User: The target is an N-acetyltransferase domain-containing protein: MNDLRIEWARTDAQLADWRAVHNTIIPTAVLSPDEVRERAGRNRLDVAYLGDVVVGCSTVRPPDEETAAATVIARTLPGFRGRGVGTALYERGLAHARTLSEEGVETVVQASNEDGLRFALARGFVEVERYLLPGDTVPFVALRLAGDEQI

The starting design is a 90-residue minibinder: MKEFFKEADEELEKVKNDPNPENYKKLIELLLKGIKEMAKKYPQSEEQLRKFADTLEEYSKKPPTKEQREALERLIKLLKKYLKLFFDDQ

Folding the sequences together gives this model.
């Protein structure tokens, strides 16, 4: 029986595993090892394993001058979807994001990622925007979760 | 590139406050120059960055009407989203 394990990516091996998942899922925006290391200095990067197999990755981006909410993005390799990996990555990321901002949480999911959309909507995220990159046919869906403390 | 987008935002404010064709063209030229530098930094994304550049070139052929200035502002925001989402680069 494979156990799901999520680790904060800090070592070169963990960052390489994070990079492998990212680059597999987003081949149009491939990152070098140095770029992943630089990103890890600004964002919380988590990596997910089932046994010895890397299966998912996530990013928590803190608020900045343009975005008051923290951002959580979780990705699961297509062959491992439907097993709770994305849910676990999102839940871990949401917990961290709430320590970074009281203004709520944002996430971005491709419209073709039906499981990710279903997860976000079930957690109370509300779609706030869709956008299509020039030349693309699958829009990105930006969603926002207002904090539980609102009201 | 933080400095690039800071400069782009400053030029966008000039276009919004004084929407003459020269300010409009200057902003587009700045953006095209920045996209060329981004394509050097991220050669794996050259095709997508070229699509941004093609759109900017089409915008440069139009007068800076209110609708066109708003379209340019939306495209700048879209470029920021692309770089931030995939490269965590401002």

How does it sit on the target?

Expert: Binder helix 3 lays Q48, K51 and F52 against the target's L133–P134 loop. On binder helix 4, L78 and Y82 meet target L133, F87 rests on target A29 and L31, and K81, K84 and D88 form salt bridges with target E129, D64 and R42, respectively. All structures and outcomes here are computed, with no measurements behind them.

User: What does F52L+F87Y do?

Expert: This variant is strongly disfavored by the calculation. Binder F52 originally touches target P134, and F87 target A29 and L31. No reliable pose emerges with the smaller leucine and added hydroxyl, and neither mutation can be singled out.

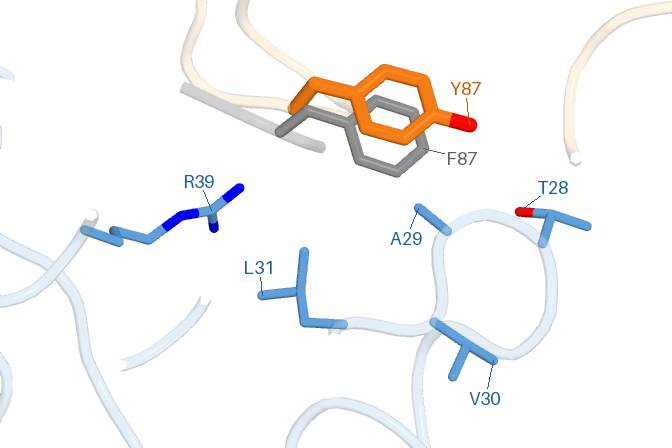
F87Y near target A29, L31 and R39, with the old side chain gray, the new one orange and target residues blue. These views use one predicted model apiece and draw its polar contacts as dashes; a bond that most other predictions lack is treated as absent in the text.

User: And F87L?

Expert: Predicted binding is stronger, and this becomes the parent sequence, on which variants are built. Binder L87 gives up target L31 but keeps A29 and the backbone hydrogen bond to R39. A smaller nonpolar side chain may let the helix end settle better.

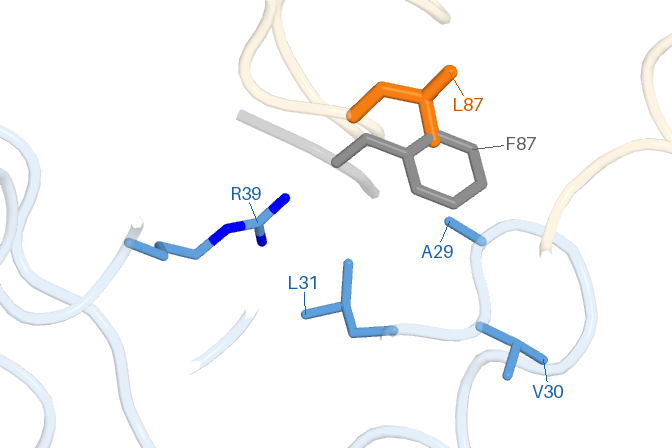
F87L beside target A29, L31 and R39.

User: What about Q44K+S45G?

Expert: It scores below the parent sequence. Binder Q44 lies against target V30 and S32, whereas K44 only grazes target T28, and G45 loses serine's faint contacts. Glycine may loosen helix 3, though its effect is not isolated.

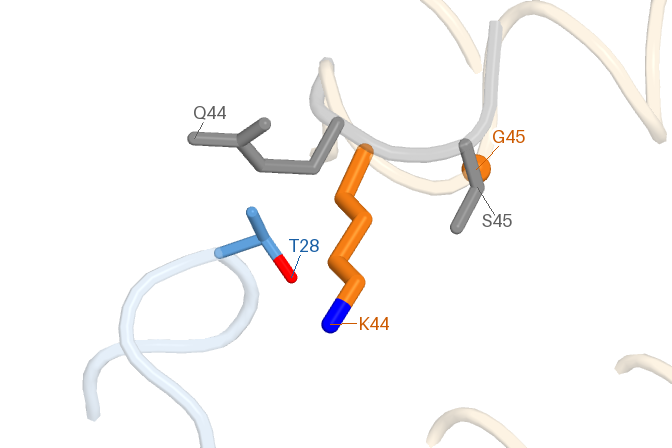
Q44K+S45G near target T28, with the old binder overlaid on the new pose.

User: How does Q44K+L83F fare?

Expert: The pair is predicted to be beneficial, and both mutations are kept. Binder K44 now hydrogen-bonds to the target's V30 backbone, and binder K80 gains a salt bridge with target E66. Position 83 on helix 4 has no lasting target contact before or after. The credit cannot be divided.

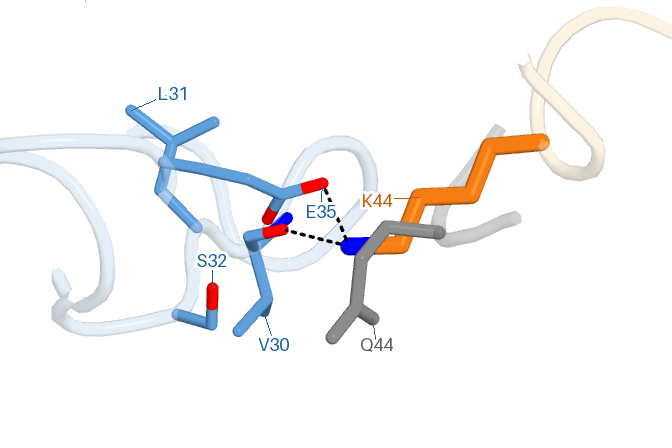
Q44K beside target V30, S32 and E35.

User: What happens with K6R?

Expert: Predicted binding is much weaker. Neither side chain at this helix 1 position engages the target steadily. Binder L78 loses target L133 and P134, but the contacts do not explain why.

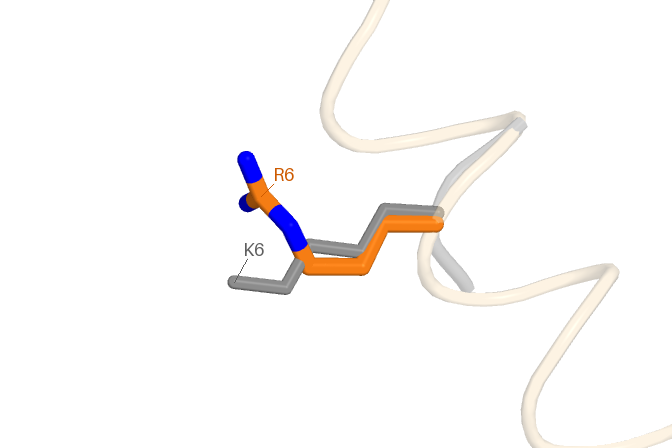
K6R, with the old binder overlaid on the new pose and no target residue nearby.

User: And K81Y+L87Q?

Expert: It scores far below the parent sequence. Binder Y81 still touches target Y131 but replaces the salt bridge to E129 with a hydrogen bond. Binder Q87 loses backbone hydrogen bonds to target R39 and R42. Either loss could matter.

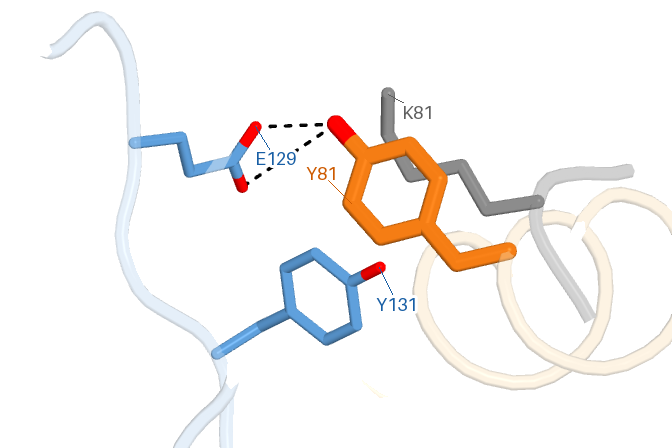
K81Y beside target E129 and Y131.

User: What does K80R+Q90W do?

Expert: It is expected to reduce affinity sharply. Binder R80 keeps the salt bridge to target E66 without lysine's close packing, while terminal W90 loses the backbone hydrogen bond to target R39. Added bulk may fit poorly at either site.

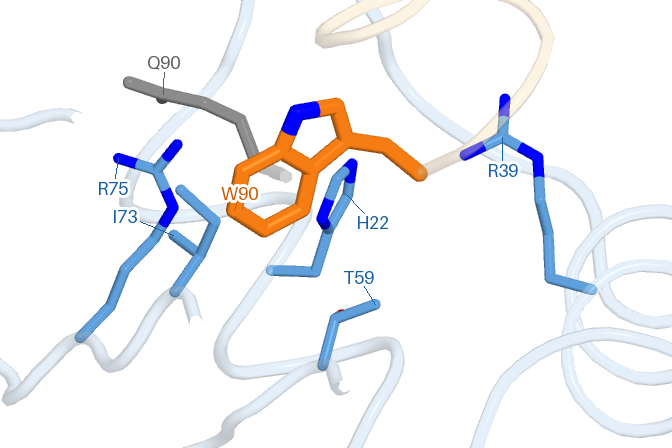
Q90W near target H22, R39 and R75, with the old binder overlaid on the new pose.

User: How about Q48K?

Expert: The calculation disfavors it. Binder K48 keeps the hydrogen bond to the target's P134 backbone and adds a salt bridge with D136, but leaves L133. The charge pair apparently fails to repay contacts lost here and elsewhere.

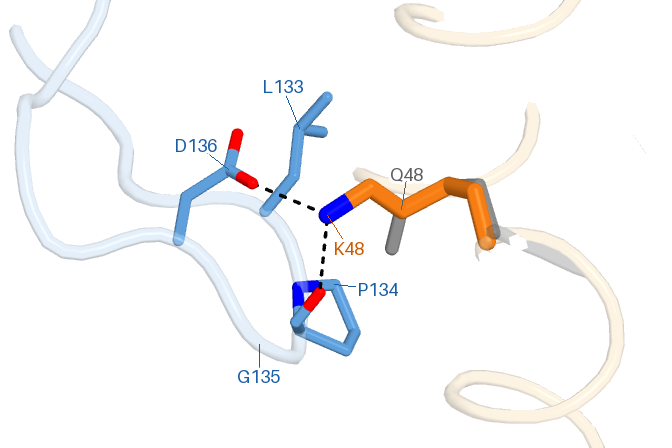
Q48K near target L133, P134 and D136, with the old binder overlaid on the new pose.

User: And P19K?

Expert: This mutation is favored by the calculation and joins the parent sequence. Neither residue in this binder loop makes a stable target contact, so the interface offers no explanation.

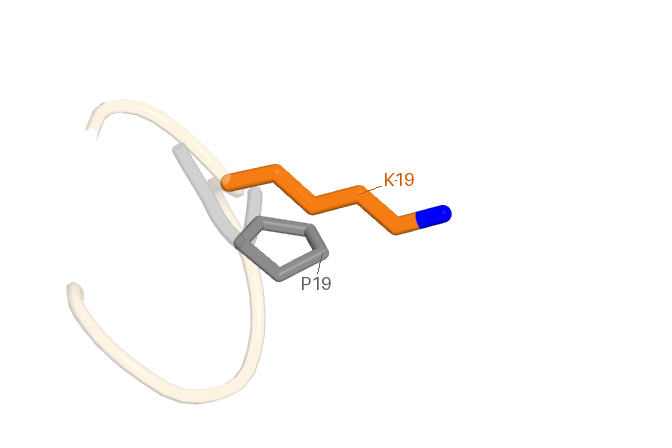
P19K, with no target residue close enough to draw.

User: What comes of Y82F?

Expert: It is predicted to be highly deleterious. Both rings touch target L133, but binder K44 loses its links to target V30 and E35. The hydroxyl may help hold the binding geometry indirectly.

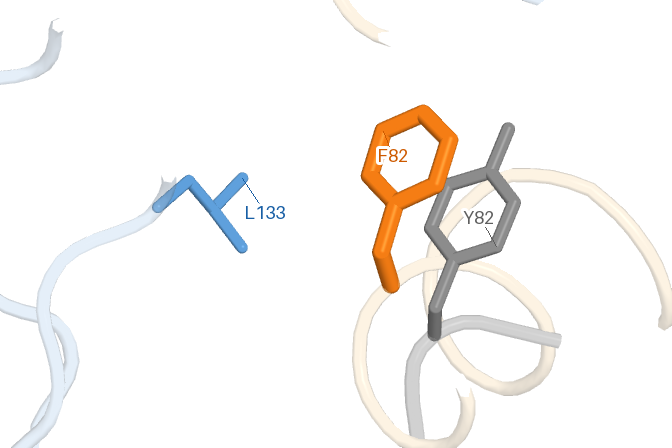
Y82F beside target L133.

User: What about K51R+D88E?

Expert: Predicted binding is far weaker. Binder R51 keeps target P134 and adds a salt bridge with D136. Binder E88, however, loses aspartate's salt bridge to target R42 and hydrogen bond to N43. The longer acid may fit badly, though neither mutation is tested alone.

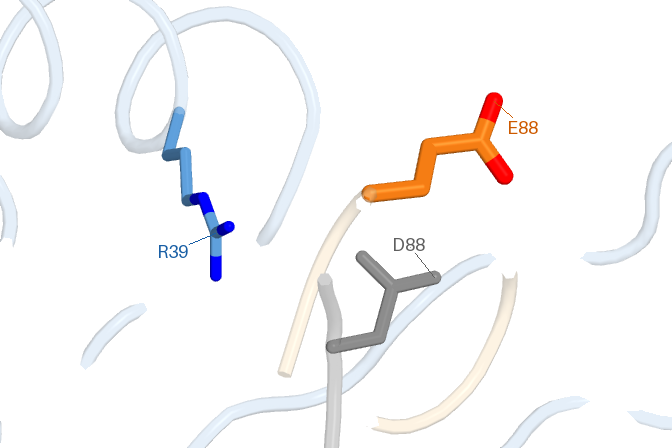
D88E near target R39, with the old binder overlaid on the new pose.

User: And Q48K, now with P19K present?

Expert: It scores far below the parent sequence. Binder K48 again trades target L133 for D136. This time the pose shifts, and binder K44 loses target V30 and E35, suggesting that the new pairing pulls helix 3 out of place.

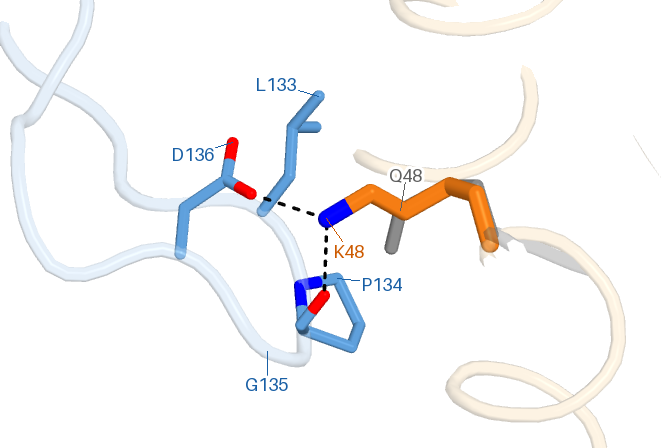
Q48K beside target L133 through D136, with the old binder overlaid on the new pose.

User: How does K6R+T55I fare?

Expert: It is expected to enhance affinity and becomes the parent sequence. On binder helix 3, T55 only brushes target P134, whereas I55 rests against it, a plausible nonpolar match for the proline ring. Binder R6 gains a salt bridge with target E65.

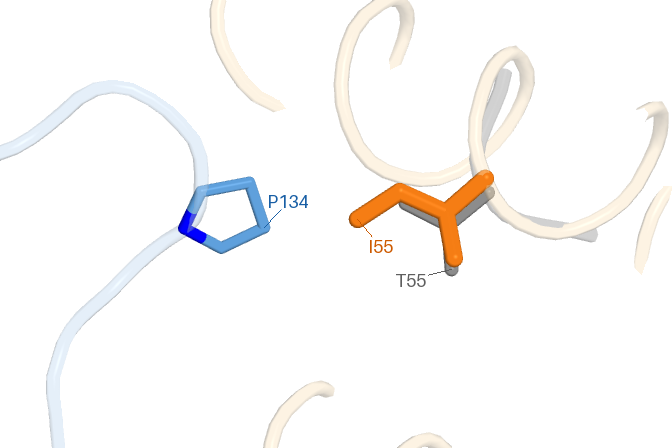
T55I beside target P134.

User: What does K81E do?

Expert: The calculation strongly disfavors it and yields no dependable pose. Binder K81 pairs with target E129, so reversing its charge probably turns attraction into repulsion.

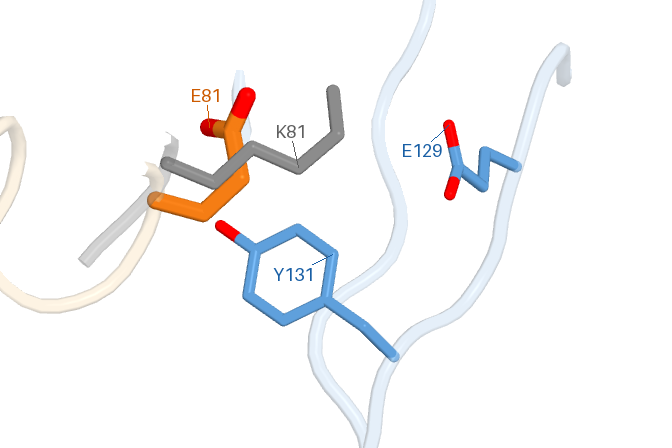
K81E near target E129 and Y131.

User: And K81I?

Expert: Predicted binding is much weaker. Binder I81 still touches target Y131, but its salt bridge is gone and the pose moves. Binder K77 picks up target E129, as it does alongside K81Y, apparently without compensating. Nonpolar contact alone seems insufficient here.

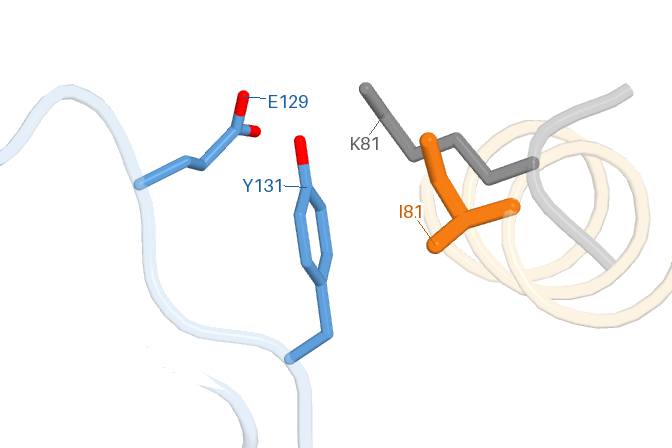
K81I near target E129 and Y131.

User: What about R6K?

Expert: The reversal is predicted to be about neutral, and the parent sequence keeps R6. Losing the salt bridge to target E65 costs little, which points to T55I as the source of that pair's gain.

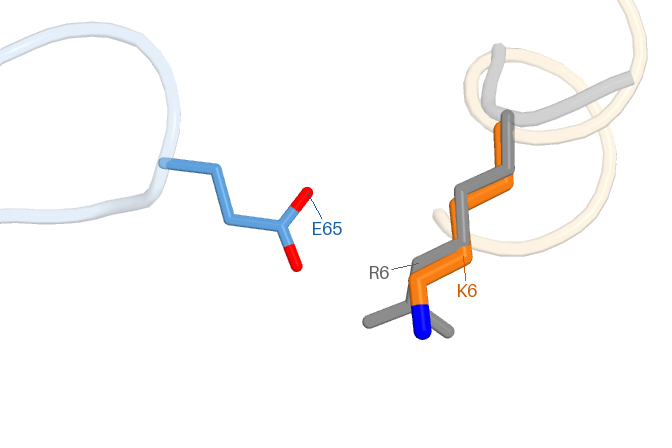
R6K near target E65.

User: Which design is best overall?

Expert: The variant carrying K6R+P19K+Q44K+T55I+L83F+F87L scores far above the start and has a confidently predicted interface.

Its sequence is: MKEFFREADEELEKVKNDKNPENYKKLIELLLKGIKEMAKKYPKSEEQLRKFADILEEYSKKPPTKEQREALERLIKLLKKYFKLFLDDQ

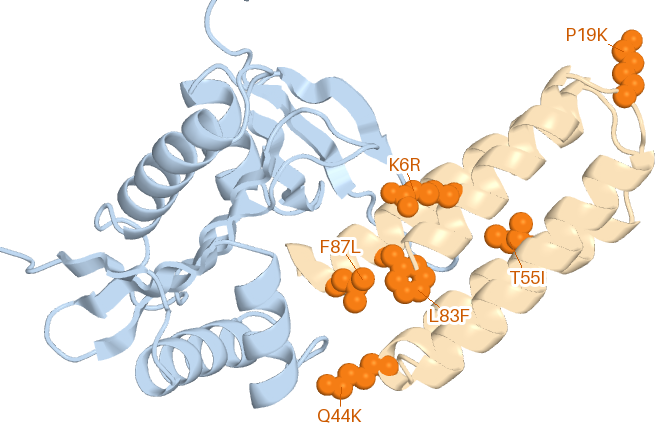
The whole final complex, with the target pale blue, the binder pale orange and side chains that differ from the start as orange spheres.

User: What does this target want from a binder?

Expert: The predictions favor nonpolar cover for target Y131, L133 and P134, supplied by binder F52, I55, L78, L85 and Y82, with that tyrosine's hydroxyl retained. Around this patch they favor well-placed polar partners: binder K81 for target E129, binder D88 for target R42 and N43, binder K44 for target V30 and E35, and neutral binder Q48 for the target's P134 backbone. Leucine is preferred over phenylalanine at binder position 87, where the backbone meets target R39 and R42.

In the binder, they argue against removing the positive charge at 81 or putting lysine at 48. Glycine at 45, glutamate at 88, tryptophan at 90 and polar residues at 87 are also suspect, though seen only in paired mutations. An extra salt bridge is no guarantee of stronger predicted binding, especially when existing contacts are lost along the way.